The target was a DUF4382 domain-containing protein from Pedobacter.

Target sequence: MMLTVLLTTLTITSCSKKDDDATNDGSFHLNAKIGSKDRTFSDLRARWVDGGNYLEITGRVSSNEWLTITVLNQTTRVPIGKYNLDDNTPFSLLTTYTLIENNTQKNYTASRATVWPDLFNLEITKIDNNVVEGKFTGTLVIGSGLTTLETITVENGSFSVPFK

Starting binder sequence: VDDDDDDDELFELFRRFNEPLLYLQLAIDQGDDEKVKEIISELSELAEEIAEKMGNPKVYDSLVDAVFNVYYRAVRRKSQ

The two are predicted to dock like this:
């Protein structure tokens, strides 16, 4: 007689009523520590821009705060691997973190540059038709001409973002 | 509803700005002067559209500064 099993099942069902986040396909994420603050991004989207070789990964904290990671390989789609800004990188890599305040913007960028403080290290650990996953770190800048006006650090970047 | 549409439009404009900015670096690396001119013109048009959407002409100046930041970095790198 297995009455104990039935009681255990009811308890589990009651405890997990609001915990769909772990058992559903809602396990996607984009997180990073930016400027010493932990940020959790939502509205996650990965796409091949115009069906091409340009991979775009986006997430939004709000209507006024978002992150865009872009990678381009001219000859093929972007494979799994490690991508570093500017050091004989076989790919073009651009990352922006945008804040909108009082009808003005701060647009922090890590782009392909020499002898500048920008850094971006991206690892793509999984890519298939449904999801792109990976990790990132960096230093993004606000620049004007040849001048660096501000820097911001990006640490502990982690993502699992659905293609849409 | 109008605020949501404007916010989505602004996000999409900034997203569209990133693509030609990435290709600008590549065109400079390749020495394709005609492509560089085309891309800078596209970026200028997008910067104008963003500044209009934000109601702030100084945003145009800031975005153009960012384009020149990328441009001069790429030119300096190639000349080394």
């Amino acid at each position: 007689m297995m009455l104990t099993v039935l009681l255990t099942t009811l308890t589990i069902t009651s405890c997990s009523k609001k915990d769909d986040d772990a058992t559903n396909d809602g396990s996607f994420h984009l997180n990073a520590k930016i400027g010493s603050k932990d940020r959790t991004f939502s509205d996650l989207r990965a796409r091949w821009v115009d069906g091409g070789n340009y991979l775009e990964i986006t997430g939004r904290v709000s209507s006024n705060e978002w992150l865009t990671i872009t990678v381009l390989n001219q000859t093929t789609r972007v494979p799994i691997g490690k991508y570093n800004l500017d050091d004989n990188t076989p790919f073009s890599l651009l990352t922006t973190y945008t804040l909108i305040e009082n009808n003005t913007q701060k647009n922090y960028t890590a782009s392909r540059a020499t002898v500048w403080p920008d850094l971006f290290n991206l690892e793509i650990t999984k890519i298939d038709n449904n999801v792109v996953e990976g990790k990132f770190t960096g230093t993004l800048v606000i620049g004007s001409g040849l001048t660096t006006l501000e820097t911001i650090t990006v640490e502990n970047g982690s993502f699992s973002v659905p293609f849409k | 509803v109008d605020d949501d549409d404007d916010d989505d439009e602004l996000f999409e404009l900034f997203r569209r700005f990133n693509e030609p900015l990435l290709y600008l670096q590549l065109a400079i690396d390749q020495g394709d002067d005609e492509k560089v001119k085309e891309i800078i013109s596209e970026l200028s048009e997008l910067a104008e559209e963003i500044a209009e959407k934000m109601g702030n002409p100084k945003v145009y100046d800031s975005l153009v500064d960012a384009v020149f930041n990328v441009y001069y970095r790429a030119v300096r790198r190639k000349s080394q």

All structures and outcomes here came from computational prediction, not measurement, and may not reflect real binding.

## Variant 1

The starting binder was the first template, meaning the best design so far. Its Asn56 was changed to Leu, Leu63 to Tyr and Arg73 to Ile. On the target, Asn56 had hydrogen-bonded to the Asn103 backbone, Leu63 had grazed Gln105, and Arg73 had contacted Ala113 and Trp116 and salt-bridged Asp118.

The variant was flagged as probably far looser than the template, and dropped. No reliable pose emerged, so the cause remained unclear.

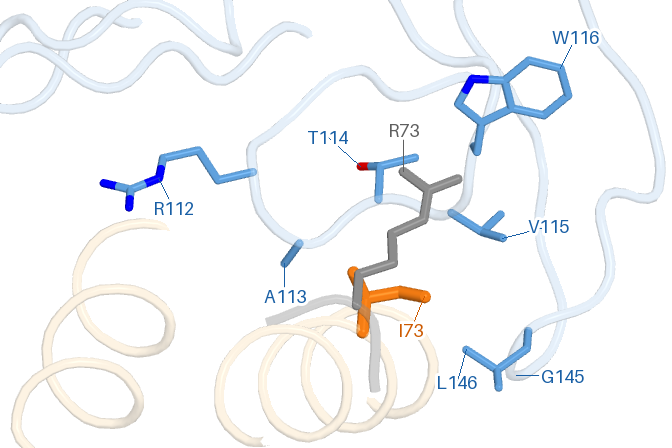
Arg73 to Ile near target Trp116, with the old side chain gray, the new one orange and target residues blue. These views use one predicted model apiece and draw its polar contacts as dashes; the text counts only contacts that most of the models share.

## Variant 2

Phe11 to Tyr was paired with Ser62 to Gln. Phe11 had rested on target Thr58, Arg60 and Trp66, while Ser62 had hydrogen-bonded to target Gln105.

The variant was predicted to gain affinity and became the template. Tyr11 added a hydrogen bond to Thr58, and the longer Gln62 still bonded to Gln105. Either could have been responsible.

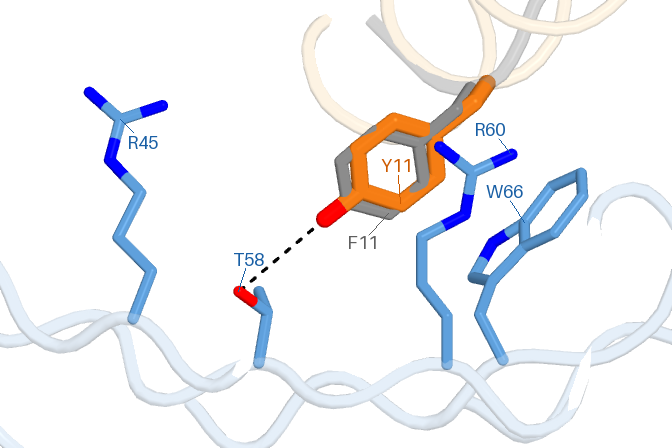
Phe11 to Tyr with target Thr58, Arg60 and Trp66.

## Variant 3

Next came Tyr11 to Phe, removing the hydroxyl bonded to target Thr58, and Glu19 to Lys. Glu19, in helix 1, had lain on target Tyr54 near the similarly charged Asp50.

The pair helped predicted binding, giving a new template that retained Gln62. Phe11 resumed its original packing and Lys19 salt-bridged Asp50. Turning repulsion into attraction was the likeliest explanation, though it was not tested alone.

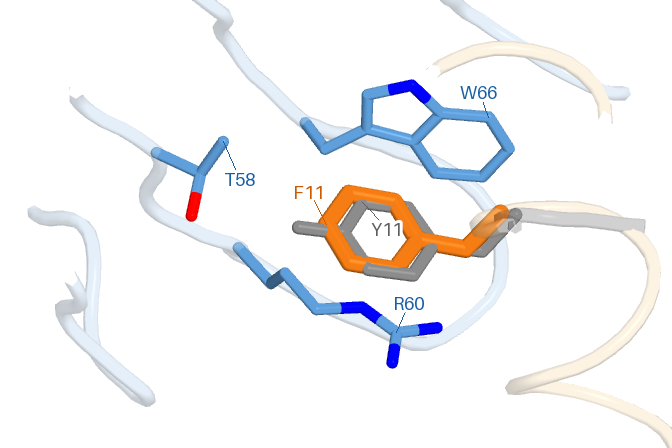
Tyr11 to Phe with target Thr58, Arg60 and Trp66.

## Variant 4

Leu10 to Ile and Phe11 to Trp altered neighbors that had packed against target Ile100 and against Thr58, Arg60 and Trp66, respectively.

Binding was judged probably looser, and the template stood. Ile10 left Ile100 and Trp11 lost Thr58, suggesting that shape mattered here as well as hydrophobicity.

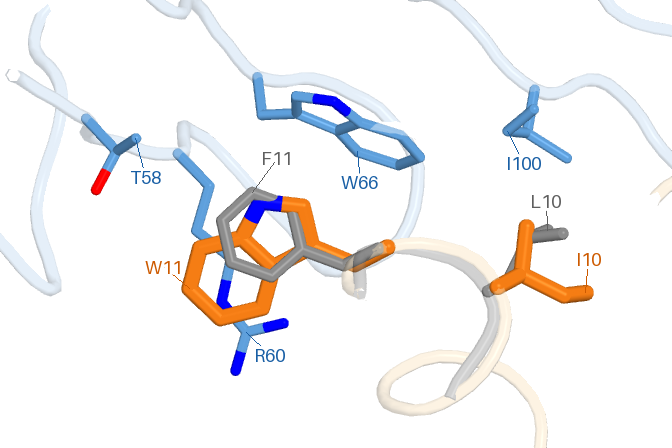
Leu10 to Ile and Phe11 to Trp with target Thr58, Arg60, Trp66 and Ile100.

## Variant 5

Asp29 to Tyr replaced a salt bridge partner of target Arg112. Met54 to Tyr replaced a helix 2 residue nestled against target Ile100, Asn103, Thr104 and Gln105.

The variant was expected to lose much affinity and was discarded. The bridge vanished, Tyr54 of the binder kept only Ile100 and Gln105, and binder Leu10 and Phe14 lost Ile100. A rigid ring may have fitted worse than flexible methionine.

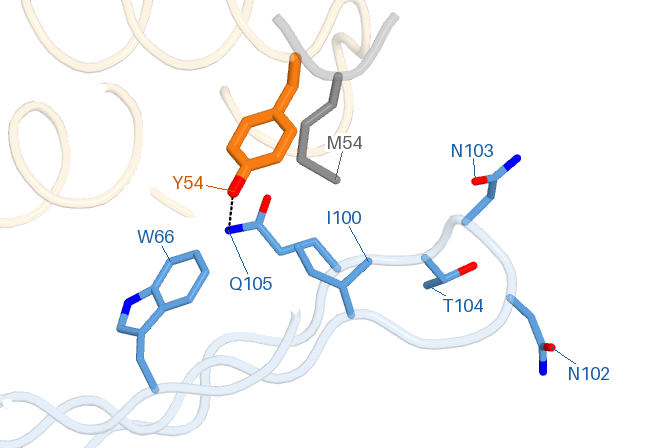
Met54 to Tyr with target Ile100, Asn103, Thr104 and Gln105.

## Variant 6

This variant combined Asp7 to His, Leu22 to Asp and Arg77 to Gln. On the target, Asp7 had touched Ser63, Leu22 had sat among Tyr54, Leu72, Ser92 and Leu94, and Arg77 had met Arg112 and Thr114.

The set badly hurt predicted binding and was rejected. No dependable pose was found, plausibly because burying a charge in a largely nonpolar patch is costly.

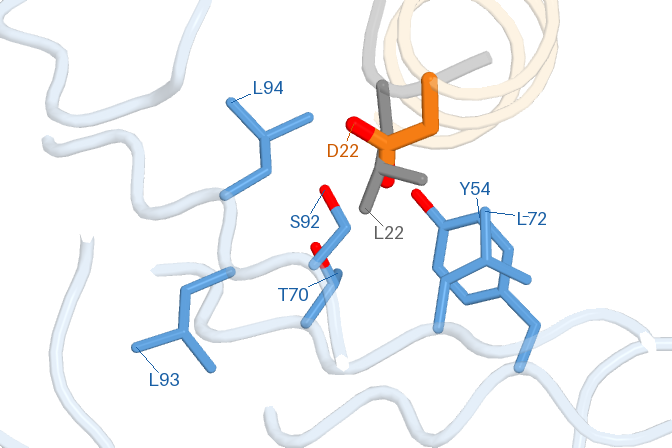
Leu22 to Asp with target Tyr54, Leu72, Ser92 and Leu94.

## Variant 7

Gln62 to Met and Tyr72 to Arg both lay in helix 3. Gln62 had hydrogen-bonded to target Gln105, and Tyr72 had covered target Gly145 and Leu146.

The variant was rated probably much looser and set aside. Both new residues made only glancing contact, and binder Asp65 lost its hydrogen bonds to target Ser144 and Gly145. The hold on that loop appeared to have slipped.

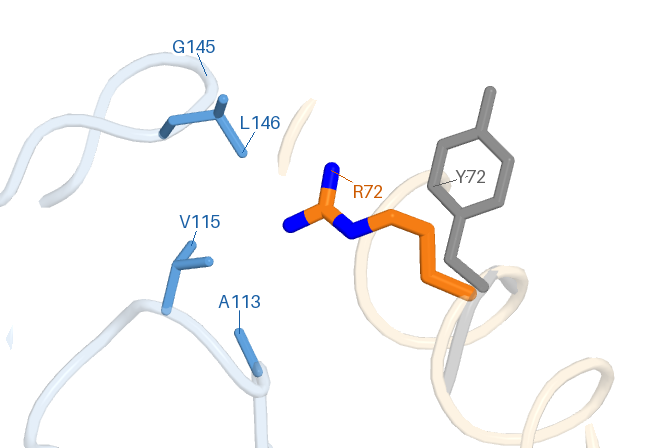
Tyr72 to Arg near target Gly145 and Leu146, with the old binder laid onto the new pose.

## Variant 8

The substitutions were Leu10 to Met, Leu22 to Ile and Val59 to Thr. The old residues had packed on target Ile100, the Tyr54 patch and Gln105, respectively.

The variant was predicted to lose affinity and was not kept. All three held their partners, and Thr59 added a hydrogen bond to Gln105. However, binder Phe14, Met54 and Asn56 lost packing around the target's Ile100 to Thr104 stretch, which may have outweighed it.

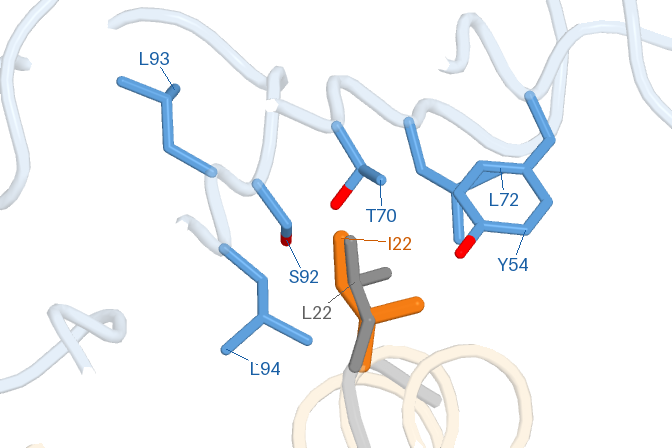
Leu22 to Ile with target Tyr54, Leu72, Ser92 and Leu94.

## Variant 9

Asn18 to Gln accompanied Val64 to Met. Asn18 had touched target Leu94 and hydrogen-bonded to Thr96, whereas Val64 had no lasting partner.

Predicted binding hardly changed, so the template stayed. Met64 also stayed clear of the target, while Gln18 extended its hydrogen bonding to target Thr68, Thr70 and Leu94. The cost of desolvating and ordering a longer side chain may have offset this.

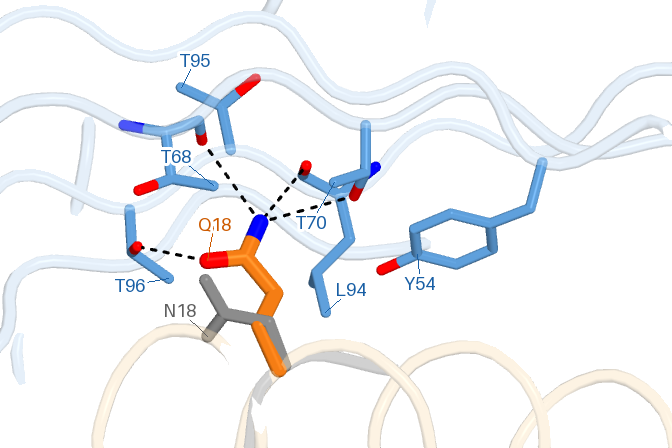
Asn18 to Gln with target Thr68, Thr70, Leu94 and Thr96.

## Variant 10

Gln25 to Met and Gln62 to Ala replaced amides that had hydrogen-bonded to the target's Arg112 backbone and Gln105, respectively.

The variant was flagged as probably looser and dropped. Met25 still packed on target Ser111 and Arg112, but both hydrogen bonds were gone, a likely reason for the decline.

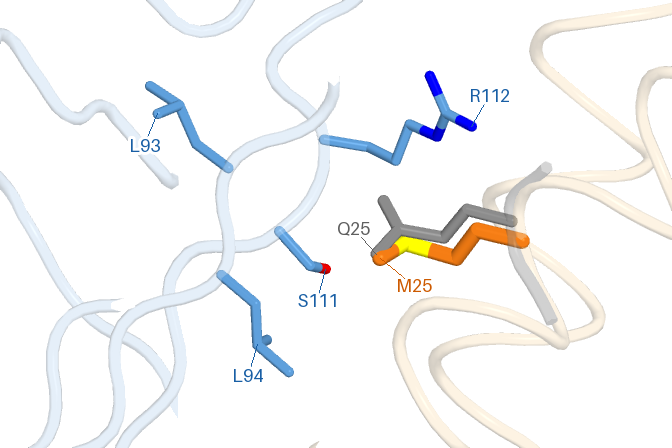
Gln25 to Met with target Ser111 and Arg112.

## Variant 11

Leu26 to Ala, Phe68 to Val and Arg76 to Lys shortened peripheral side chains. These had brushed target Leu72 and Ser92, Gly145, and Val115 and Trp116, respectively.

The variant was expected to lose affinity and was discarded. Val68 and Lys76 had no stable partners, and binder Asp65 and Tyr72 lost contacts with Gly145. The larger residues may have supported their neighbors.

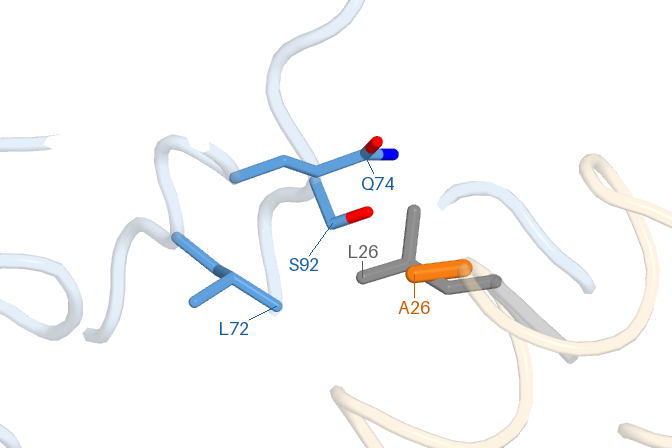
Leu26 to Ala with target Leu72, Gln74 and Ser92.

## Variant 12

Phe14 to Tyr came with Arg15 to Thr and Arg73 to Val. On the target, Phe14 had packed on Trp66, Thr98, Ile100, Gln105 and Asn107. Arg15 had bridged Glu56 beside the positive Arg45 and Arg47, and Arg73 had bridged Asp118.

Predicted binding was about the same, and the template remained. Both bridges disappeared, but Tyr14 hydrogen-bonded to Gln105, Val73 packed on target Val115 and Trp116, and the repulsion at position 15 ended. Gains and losses may have cancelled.

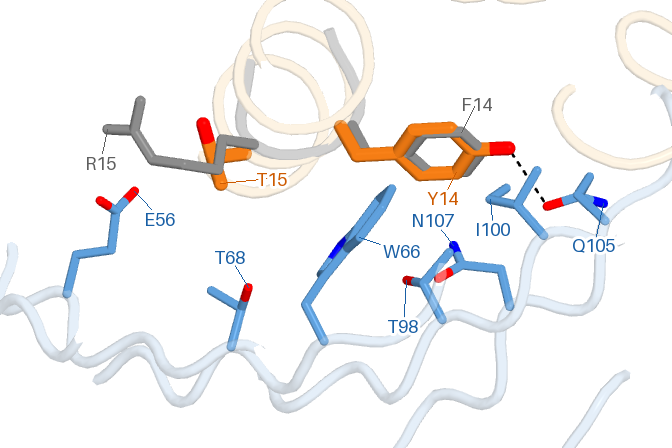
Phe14 to Tyr and Arg15 to Thr with target Glu56, Trp66, Ile100 and Gln105.

## Variant 13

Leu22 to His and Asn56 to Tyr put rings at positions that had contacted the target's Tyr54 patch and Asn103, respectively.

The variant was judged probably far looser and rejected. It had no credible pose. Polar histidine may have suited the patch poorly, although the change at position 56 could equally have been the cause.

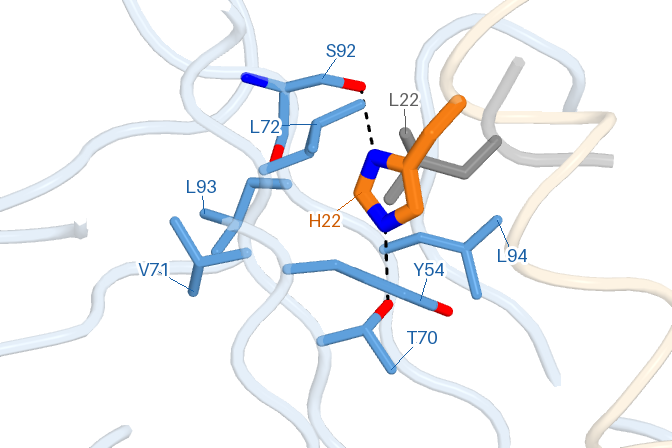
Leu22 to His with target Tyr54, Leu72 and Leu94.

## Variant 14

Ala66 to Gln, Arg73 to Lys and Arg77 to Tyr all lay in helix 3. On the target, Ala66 had grazed Gly143, Arg73 had met Trp116 and Asp118, and Arg77 had bonded to the backbone of Arg112 despite their like charges.

The variant was predicted to gain affinity and became the template. Gln66 hydrogen-bonded to target Asn107 and Thr109, Lys73 kept the Asp118 bridge, and Tyr77 packed on target Asp86 and Arg112. New polar contacts and relief of repulsion could both have contributed.

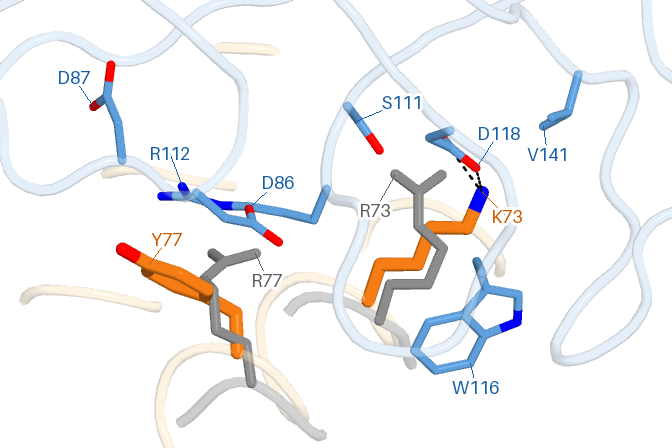
Arg73 to Lys and Arg77 to Tyr with target Asp86, Arg112, Trp116 and Asp118.

## Variant 15

Val59 to Lys was combined with Lys73 to Arg. Val59 had packed on target Gln105, and Lys73 on target Arg112, Trp116 and Asp118.

The pair greatly hurt predicted binding and was dropped. Lys59 still touched Gln105, and Arg73 kept the salt bridge and bonded to target Thr148. Binder Phe14 and Leu22 lost some packing, but the contacts did not explain so large a decline.

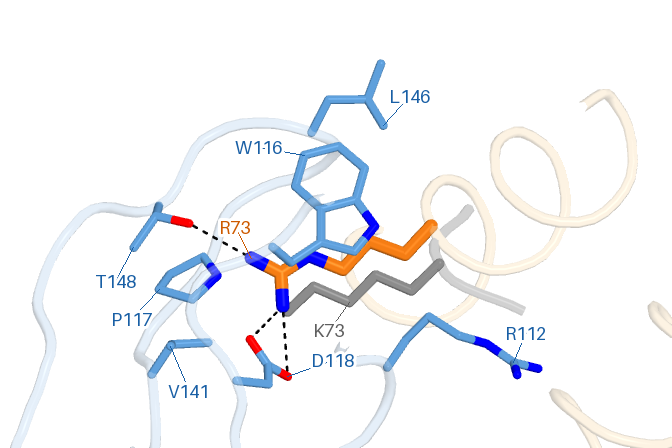
Lys73 to Arg with target Arg112, Trp116, Asp118 and Thr148.

## Variant 16

Asn18 to Gln returned, now with Tyr72 to Met. The old residues had contacted target Leu94 and Thr96, and Gly145 and Leu146, respectively.

The variant was probably indistinguishable from the template in modelled binding and was not adopted. Gln18 again widened its hydrogen bonding. Met72 preserved the loop packing, suggesting that a ring was not essential there.

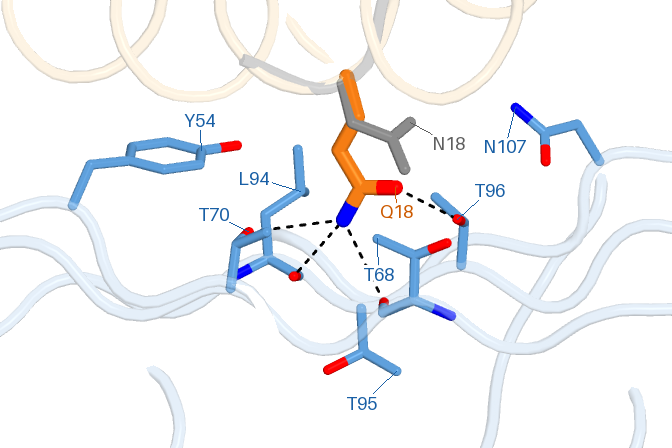
Asn18 to Gln with target Thr68, Thr70, Leu94 and Thr96.

## Variant 17

Lys73 to Arg and Tyr77 to Arg restored the starting residues while leaving Gln66. Lys73 had contacted target Arg112, Trp116 and Asp118, and Tyr77 target Asp86 and Arg112.

The variant was expected to lose affinity, and the template stood. Arg73 kept only its salt bridge, and Arg77 again faced the positive Arg112. This implied that Lys73, Tyr77 or both had contributed in variant 14.

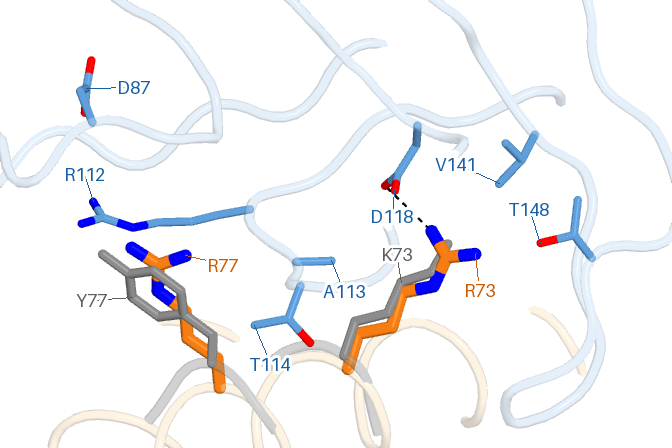
Lys73 to Arg and Tyr77 to Arg with target Arg112, Thr114 and Asp118.

## Variant 18

Leu21 to Tyr was paired with Asn56 to Ser. Leu21 had packed on target Leu94, and Asn56 had bonded to the target's Asn103 backbone.

The pair sharply reduced predicted binding and was discarded. Both kept their partners and Tyr21 reached target Thr109, but binder Asn18, Leu22 and Asp65 lost contacts. The larger ring may have disturbed the fit, though the cause was uncertain.

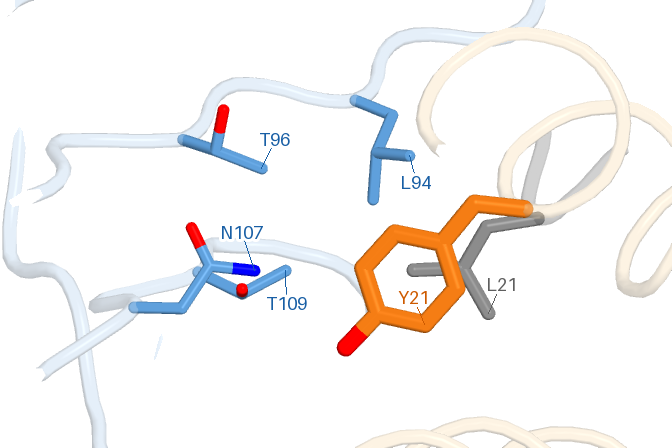
Leu21 to Tyr with target Leu94, Thr96, Asn107 and Thr109.

## What the predictions favored

Variant 14 was the best design, predicted to bind far better than the start and with a confidently modelled interface. It carried Glu19 to Lys, Ser62 to Gln, Ala66 to Gln, Arg73 to Lys and Arg77 to Tyr.

Final binder sequence: VDDDDDDDELFELFRRFNKPLLYLQLAIDQGDDEKVKEIISELSELAEEIAEKMGNPKVYDQLVDQVFNVYYKAVRYKSQ

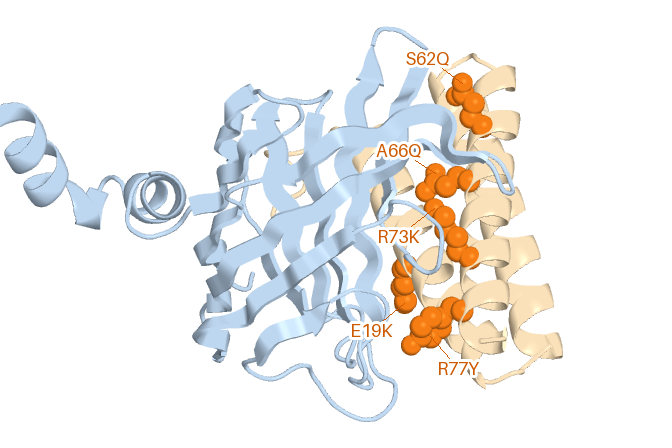
The final complex, with the target pale blue, the binder pale orange and side chains differing from the start as orange spheres.

The predictions favored nonpolar binder side chains across the target's strands: Leu22 on the Tyr54, Leu72 and Leu94 patch, aromatics at 11 and 14 around Trp66, and Leu10 and Met54 against Ile100. Position 72 accepted Tyr or Met against the target's Gly145 loop.

Around that core, they favored binder amides at 56, 62 and 66, bonding to target Asn103, Gln105, Asn107 and Thr109. They also favored matched charges: Lys19 at target Asp50, Lys73 at Asp118, and Asp29 and neutral Tyr77 at Arg112.

Since substitutions came in groups, the cautions were inferences. The predictions argued against polar or charged residues at binder position 22, rings at 21 or 54, Lys at 59, Arg at 72, replacing Asn56 and trimming the rim. Extra hydrogen bonds, as with Gln18, did not necessarily improve predicted binding.